Researcher: The binder is a nanobody, and the target is a DUF7574 domain-containing protein from an unclassified Caudoviricetes virus, possibly just one domain of it.

Target: MALVTKFNYETMTNEAVPGTEDFIAVHDFYGGGYDWSSFHAYYSPSARRFFWYTDSGCSCYGPMESVDSIGDFEVGSREDLIRAWNAWAVVTRDYDVTLDEKISGALEIRRFKEAA

Starting nanobody: QVQLVESGGGLVQAGDSLRLSCAASGRIFSGAAMAWFRQAPGKEREFVAAIRWRGDDTYYADSVRGRFTISKDNAKNTVNLRMNSLKSEDTAIYYCAAAPWFHPRRYHIDPAYDYWGQGTQVTVSS

Folding the sequences together gives this model.
Amino acid sequence: MALVTKFNYETMTNEAVPGTEDFIAVHDFYGGGYDWSSFHAYYSPSARRFFWYTDSGCSCYGPMESVDSIGDFEVGSREDLIRAWNAWAVVTRDYDVTLDEKISGALEIRRFKEAA
Amino acid sequence: QVQLVESGGGLVQAGDSLRLSCAASGRIFSGAAMAWFRQAPGKEREFVAAIRWRGDDTYYADSVRGRFTISKDNAKNTVNLRMNSLKSEDTAIYYCAAAPWFHPRRYHIDPAYDYWGQGTQVTVSS
């Protein structure tokens, strides 16, 4: 079952976002009150690269509604992803990511096993 | 991927209380929605309650508001449904469900949920 999907209101089904079918979850964060912010990180075994997406909105819609394909993701190495997470966690305006949460997220990314 | 297993169903009398539990194994995204649905004999599966995995926002069908309480324990990966003042019309198979991300316009519809438990029977006798 695909981890990255988009709801199709005409068919009333979740459909996999093209190119993301092999994504494995690496890290995710969702925070906020009235407005929300989110960070979504994956690994693609076939591409041997990390992919991530950041999003924000209000209580009227959910994360990743604007994602149409793998091309909408940032891509890079594990170290690129760690830098992206650390930077995002510092500048997120709608939720104070705690120091412990920042450290935990970076550790989760660093400890991720790419596997064969 | 997440696997869901419900427990706590049974036979009770009208007016009684009952607590259902849903144990999740595997990864639950921090922005996930967890929900309870139910299906009475001869009827379509219907929404009962939902909760956001991060934060405390809860949502209820009108038919159960004020009587049922959905709650969670993130450390134990569980979602619970406390059902008070049970009525015969609450008789159904209760299903735990999960969606990777909460959506304010979709949390109450069956097709929005990717993961489902096998259900637990609740029977309320008069």
């Amino acid at each position: 079952m695909a981890l990255v999907t988009k709801f199709n209101y005409e068919t009333m089904t979740n459909e996999a976002v093209p190119g993301t079918e092999d994504f494995i979850a690496v890290h995710d964060f969702y925070g906020g009150g009235y407005d929300w912010s989110s960070f979504h990180a994956y690994y693609s075994p076939s591409a041997r690269r990390f992919f991530w997406y950041t999003d924000s909105g209000c209580s009227c819609y959910g994360p990743m509604e604007s994602v149409d394909s793998i091309g909408d993701f940032e891509v890079g190495s594990r170290e690129d992803l760690i830098r992206a997470w650390n930077a995002w966690a510092v500048v997120t305006r709608d939720y104070d990511v705690t120091l412990d949460e920042k450290i935990s997220g970076a550790l989760e990314i660093r400890r991720f096993k790419e596997a064969a | 991927q997440v696997q869901l297993v419900e427990s706590g169903g049974g036979l009770v009398q009208a007016g009684d209380s009952l607590r259902l539990s849903c144990a999740a194994s595997g990864r639950i995204f921090s922005g996930a929605a967890m929900a309870w649905f139910r299906q009475a004999p001869g009827k379509e599966r219907e929404f009962v309650a939902a909760i956001r995995w991060r934060g405390d926002d809860t949502y209820y069908a009108d038919s159960v508001r004020g009587r049922f309480t959905i709650s969670k324990d993130n450390a134990k990966n569980t979602v619970n449904l406390r059902m008070n003042s049970l009525k015969s019309e609450d008789t159904a198979i209760y299903y735990c469900a999960a969606a990777p991300w909460f959506h304010p316009r979709r949390y109450h519809i069956d097709p929005a949920y990717d993961y489902w438990g096998q259900g637990t029977q609740v029977t309320v006798s008069s």

How does it sit?

Modeller: It has no reliable predicted placement on the target. All structures and outcomes here are computed, not measured. Numbering runs sequentially along each chain, without an antibody scheme. Mutations are always in the nanobody, and each mutant is built on and compared with the best design so far, the incumbent.

Researcher: What does Trp101→His + Phe102→Asn do in CDR3?

Modeller: It is predicted to be deleterious. Two large aromatics become smaller and more polar, but neither design docks convincingly, so contacts cannot explain the loss.

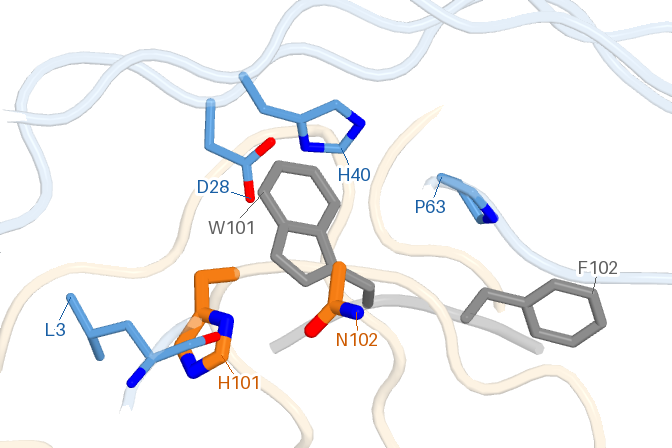
Trp101→His + Phe102→Asn near target Leu3, Asp28, His40 and Pro63, with the old binder overlaid on the new pose, old side chains gray, new ones orange and target residues blue. Throughout, dashed lines are the polar contacts of just the one model drawn; a bond that most other predictions lack is treated as absent in the text.

Researcher: And Ser30→Asp + Tyr115→Ala?

Modeller: That pair is predicted to diminish binding. It adds negative charge to CDR1 and removes a ring from CDR3. Placement stays uncertain, leaving the cause unclear.

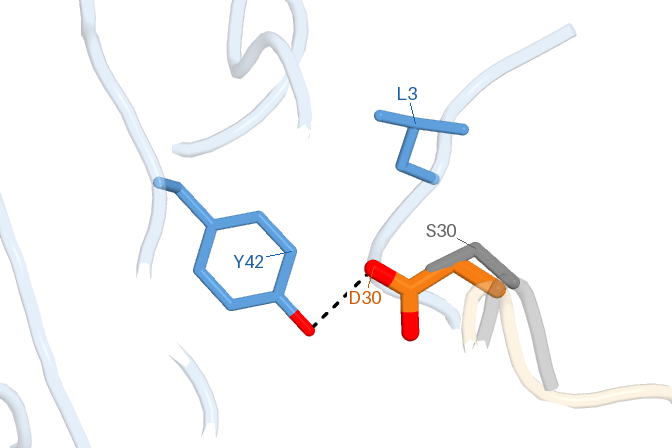
Ser30→Asp near target Leu3 and Tyr42, with the old binder overlaid on the new pose.

Researcher: What about Pro104→Met + Arg105→Lys in CDR3?

Modeller: The mutant is predicted to bind worse. Losing proline may loosen the loop, though there is still no dependable interface to inspect. The starting design remains the incumbent.

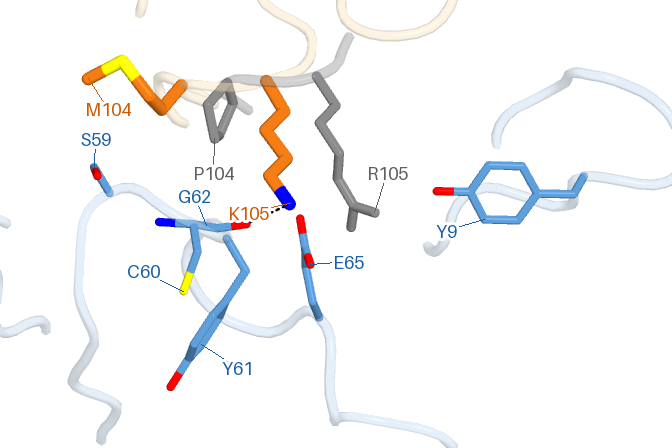
Pro104→Met + Arg105→Lys with target Tyr9, Ser59, Cys60, Tyr61, Gly62 and Glu65.

Researcher: How does His103→Arg + Arg106→Val fare in the same loop?

Modeller: It is predicted to be beneficial, and a defined pose appears. Arg103 hydrogen-bonds to the backbone and side chain of target Thr5 and to Asn14, and rests against Phe7. Val106 packs against target Phe7 and Tyr9. Arginine's reach plausibly suits the polar strand residues, and valine the aromatic patch, though their contributions cannot be separated. Both carry forward.

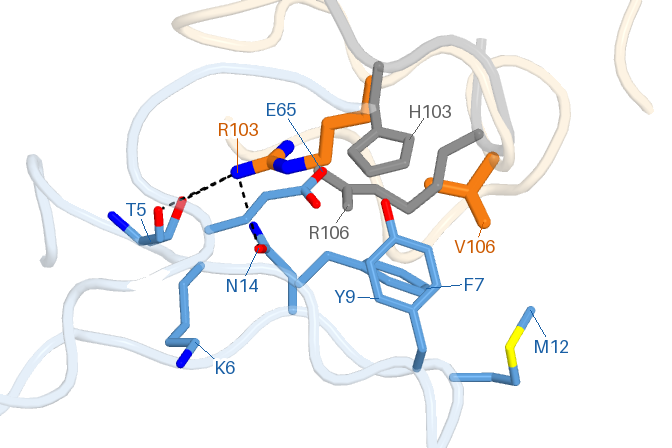
His103→Arg + Arg106→Val with target Thr5, Lys6, Phe7, Tyr9, Met12, Asn14 and Glu65.

Researcher: What happens with Tyr115→Trp?

Modeller: The swap is predicted to be neutral. Tyrosine only grazes target Met1, Ala2 and Leu3, whereas tryptophan packs against Leu3. Nanobody Pro104 also gains target Ser59, but Ala112 and Asp114 lose their packing on target Phe7 and Thr5. These shifts may cancel, and Tyr115 stays.

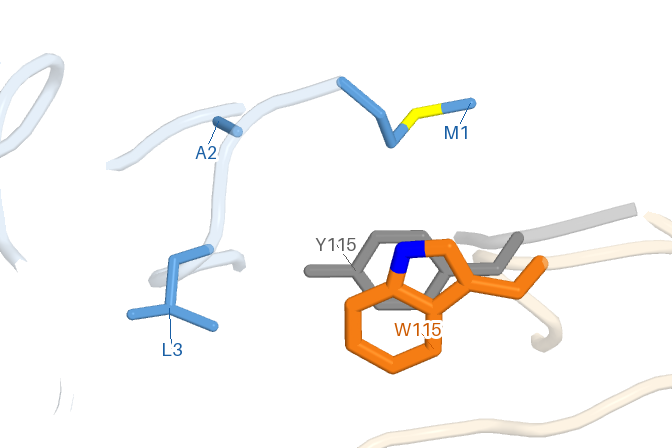
Tyr115→Trp with target Met1, Ala2 and Leu3.

Researcher: Take Ser30→Asp + Arg54→Tyr + Arg105→Gln, one in each CDR.

Modeller: Together they are predicted to be severely damaging, and the defined pose disappears. In the incumbent, Ser30 hydrogen-bonds to target Asp28 and the backbone of Tyr30. Arg54 packs against that tyrosine and bonds to its backbone and to target Tyr95, while Arg105 lies against target Tyr9. An aspartate beside Asp28 could be repelled, especially with two positive charges gone, but no single mutation can be blamed.

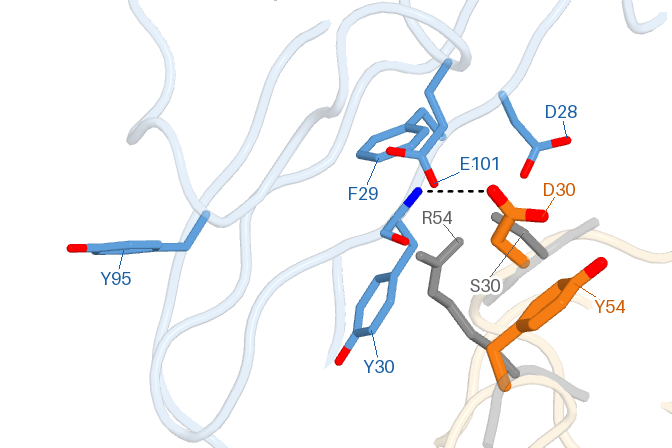
Ser30→Asp + Arg54→Tyr with target Asp28, Phe29, Tyr30, Tyr95 and Glu101.

Researcher: And Arg54→Tyr + Asp114→Pro?

Modeller: This combination is predicted to be tolerated, with no real gain. Tyr54 replaces arginine's hydrogen bonds with one to the backbone of target Gly32, and packs along Tyr30, Gly31 and Gly32. Pro114 gives up aspartate's bonds to target Thr5 and Asn14 and leans on Met1. Nanobody Arg103 also leaves Thr5 and Asn14, for the target's Pro63 backbone and a salt bridge with Glu65. The incumbent stands, but Tyr54 alone seems unlikely to explain the previous collapse.

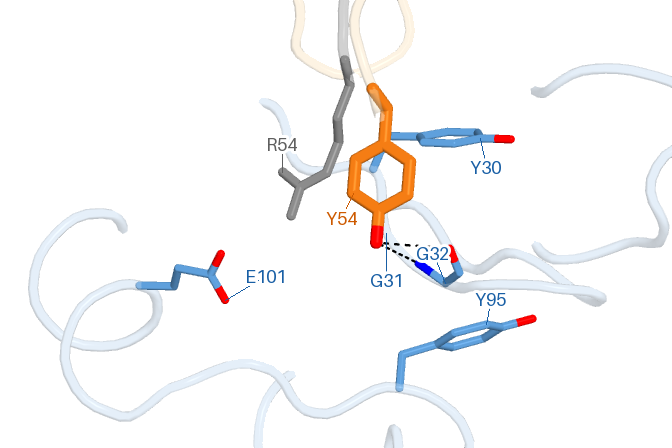
Arg54→Tyr with target Tyr30, Gly31, Gly32, Tyr95 and Glu101.

Researcher: What does Arg103→Pro + Arg105→Gly do?

Modeller: It is predicted to diminish binding sharply, leaving no trustworthy pose. Proline cannot donate Arg103's hydrogen bonds to target Thr5 and Asn14, and glycine has no side chain to lay against Tyr9. Both could also distort CDR3.

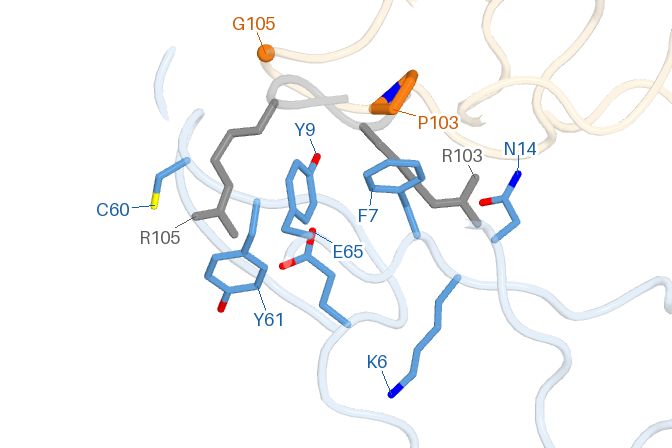
Arg103→Pro + Arg105→Gly with target Lys6, Phe7, Tyr9, Asn14, Cys60, Tyr61 and Glu65.

Researcher: How about Pro100→Leu + Trp101→Tyr + Arg103→Ser?

Modeller: The trio is predicted to boost binding. Leu100 packs against target Leu3, which proline only brushed. Tyr101 keeps tryptophan's packing on target Pro63 and Met64, adds His40, and hydrogen-bonds to Tyr42 and the Leu3 backbone. Ser103 trades arginine's contacts for a bond to target Glu65. Elsewhere, nanobody Arg54 gains target Phe29 and Asp114 loses target Thr5. Tyrosine's mix of ring and hydroxyl looks well suited to this partly polar site, but the credit belongs to the set, which enters the incumbent.

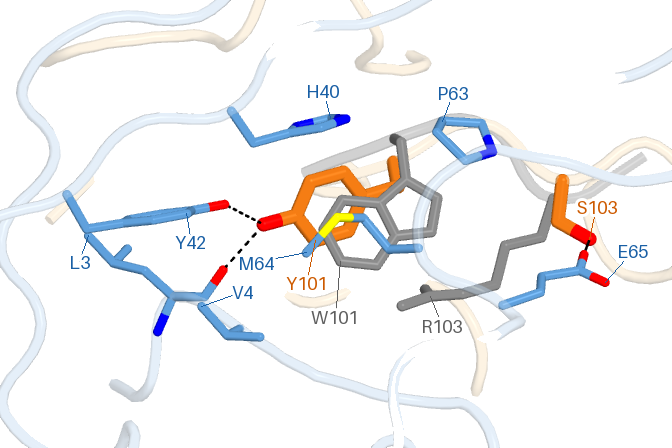
Trp101→Tyr + Arg103→Ser with target Leu3, Val4, His40, Tyr42, Pro63, Met64 and Glu65.

Researcher: And from there, Tyr101→Trp + Ser103→His?

Modeller: That is predicted to be harmful. Tryptophan still packs against target His40, Pro63 and Met64, but lacks the bonds to Leu3 and Tyr42. Histidine loses the bond to target Glu65 and only skims it, Phe7 and Asn14. Bulk seems a poor substitute for these hydrogen bonds.

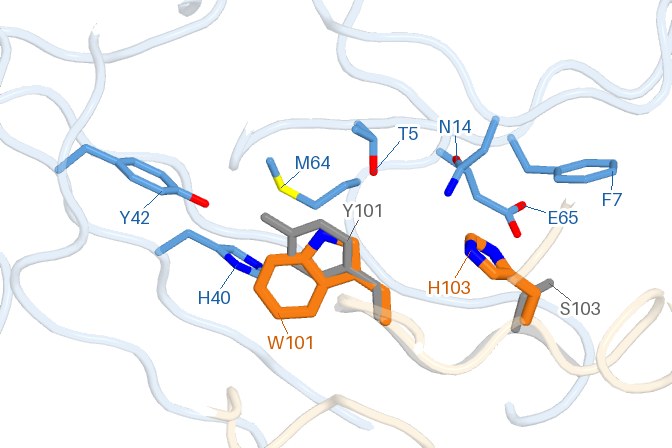
Tyr101→Trp + Ser103→His with target Thr5, Phe7, Asn14, His40, Tyr42, Met64 and Glu65.

Researcher: What about Gly55→Pro in CDR2?

Modeller: It is predicted to bind worse. Glycine has no consistent contact, and proline hardly reaches target Tyr30 and Gly33. Contacts explain little here; the loop may need a backbone shape that proline forbids.

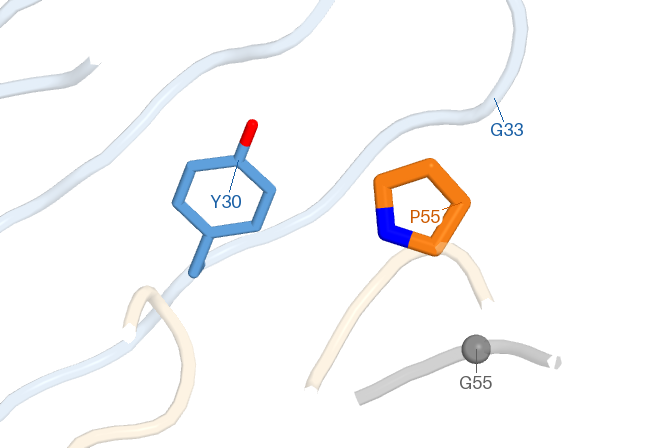
Gly55→Pro with target Tyr30 and Gly33.

Researcher: And Pro111→Gly in CDR3?

Modeller: This mutation is predicted to be advantageous. Proline sits loosely by target Phe7, Met12 and Asn14, whereas glycine forms a backbone-to-backbone hydrogen bond with Asn14. Nanobody Ile109 gains packing on target Met12, although Arg54 and Arg105 lose theirs on target Phe29 and Tyr9. Removing the ring frees a backbone NH and probably lets the loop settle against the strand. Gly111 is kept.

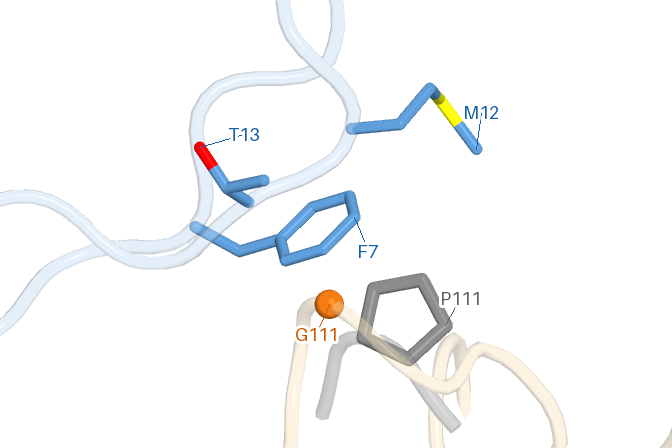
Pro111→Gly with target Phe7, Met12 and Thr13.

Researcher: What comes of Ser103→Arg + Asp114→Glu?

Modeller: The pair is predicted to be helpful and joins the incumbent. Arg103 exchanges serine's bond to target Glu65 for bonds to Asn14 and to Thr5, including its backbone. Glu114 keeps aspartate's bond to target Asn14, packs against it and also reaches Thr5. Longer side chains seem to span this polar site better. The earlier gain with Ser103 may therefore have come from its companion mutations.

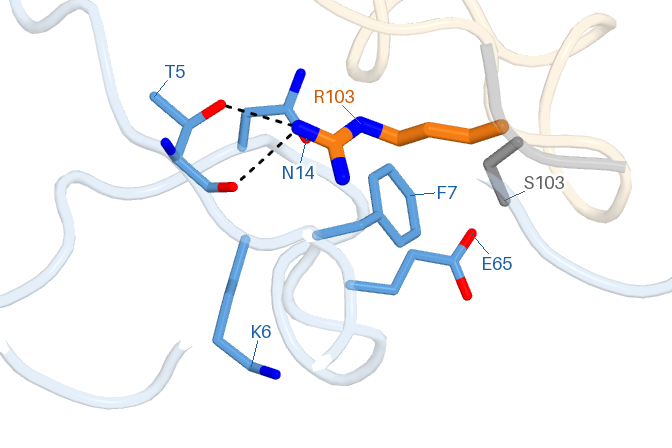
Ser103→Arg with target Thr5, Lys6, Phe7, Asn14 and Glu65.

Researcher: How does Leu100→Phe + Tyr101→Phe + Arg103→Lys compare?

Modeller: It is predicted to bind far worse. Phe100 keeps target Leu3 and adds Met1. Phe101 retains the ring packing but, without a hydroxyl, loses the bonds to target Leu3 and Tyr42. Lys103 bonds to target Thr5 but misses its backbone and Asn14. Nanobody Pro104 gains target Glu65, while Arg27 loses target Ala25 and its salt bridge with Asp28, and Arg52 stops packing on target Tyr30. Preserving aromaticity and charge appears insufficient when hydrogen bonds go, though these mutations are not tested separately.

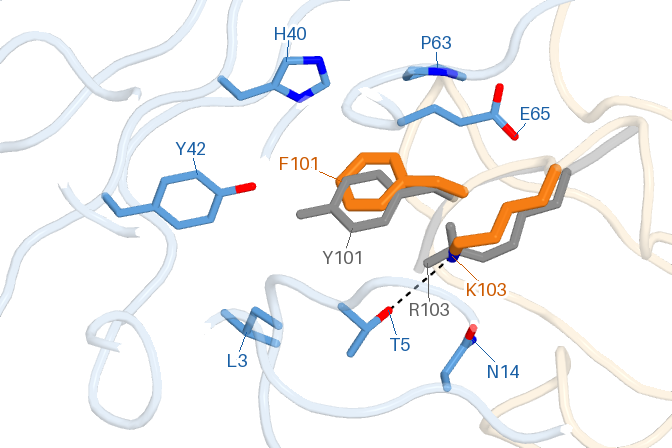
Tyr101→Phe + Arg103→Lys with target Leu3, Thr5, Asn14, His40, Tyr42, Pro63 and Glu65.

Researcher: And Pro104→Leu + Tyr113→Lys?

Modeller: That is predicted to be strongly deleterious, with no reliable pose left. Pro104 fits against the target's Cys60, Tyr61 and Gly62 loop, while Tyr113 scarcely meets target Asn14. Proline may supply both a compact fit and rigidity, but Tyr113 could also be supporting CDR3's shape.

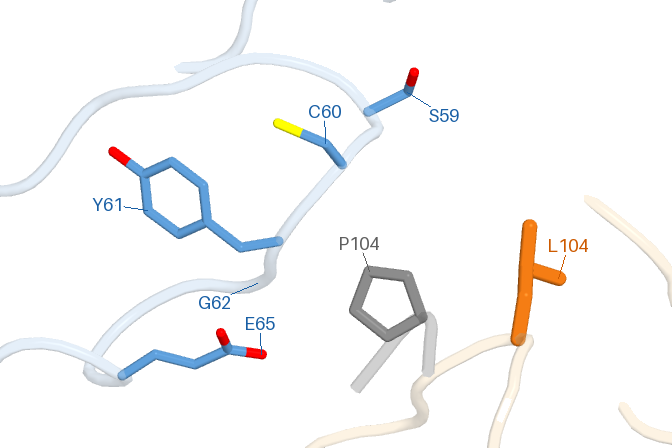
Pro104→Leu with target Ser59, Cys60, Tyr61, Gly62 and Glu65, with the mutant overlaid on the earlier design's pose.

Researcher: Which design is best overall?

Modeller: The one carrying Pro100→Leu + Trp101→Tyr + His103→Arg + Arg106→Val + Pro111→Gly + Asp114→Glu, all in CDR3. It is predicted to bind far better than the start, with a confidently modelled interface.

Final nanobody: QVQLVESGGGLVQAGDSLRLSCAASGRIFSGAAMAWFRQAPGKEREFVAAIRWRGDDTYYADSVRGRFTISKDNAKNTVNLRMNSLKSEDTAIYYCAAALYFRPRVYHIDGAYEYWGQGTQVTVSS

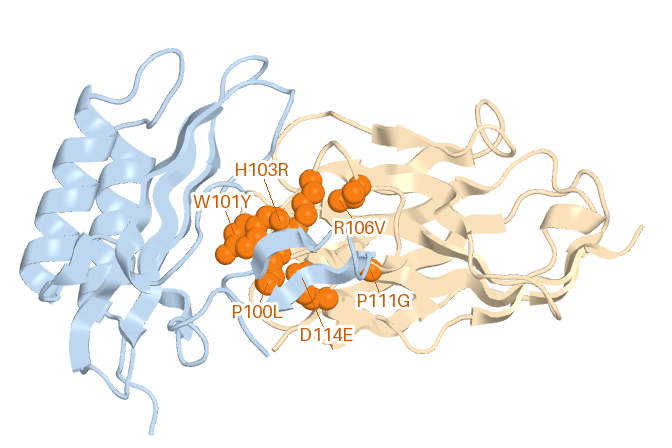
The whole final complex, with the target pale blue, the binder pale orange and side chains that differ from the start as orange spheres.

Researcher: So what does this target want from a binder?

Modeller: The predictions favor a CDR3 that pairs hydrogen bonding with compact nonpolar packing. Tyr101 offers a ring to target His40, Pro63 and Met64 while bonding to Tyr42 and the Leu3 backbone. Long, polar Arg103 and Glu114 engage target Thr5 and Asn14, and Gly111 lets the backbone pair with Asn14. Aliphatic Leu100, Val106 and Ile109 cover the target's Leu3, Phe7, Tyr9 and Met12, with Pro104 against its Cys60 to Gly62 loop.

Around that core, the model favors keeping a small, polar Ser30 beside target Asp28 and Arg52 against target Tyr30. The target's acids meet arginines: Asp28 and Glu108 pair with nanobody Arg27, Glu101 with Arg54, and Glu65 with Arg105, although position 54 can also accept tyrosine.

The predictions argue against proline at nanobody positions 55 and 111. Less certainly, since these come from combined mutations, they disfavor aspartate at 30, replacing Pro104 or Arg105, and giving up the hydrogen bonds at 101 and 103.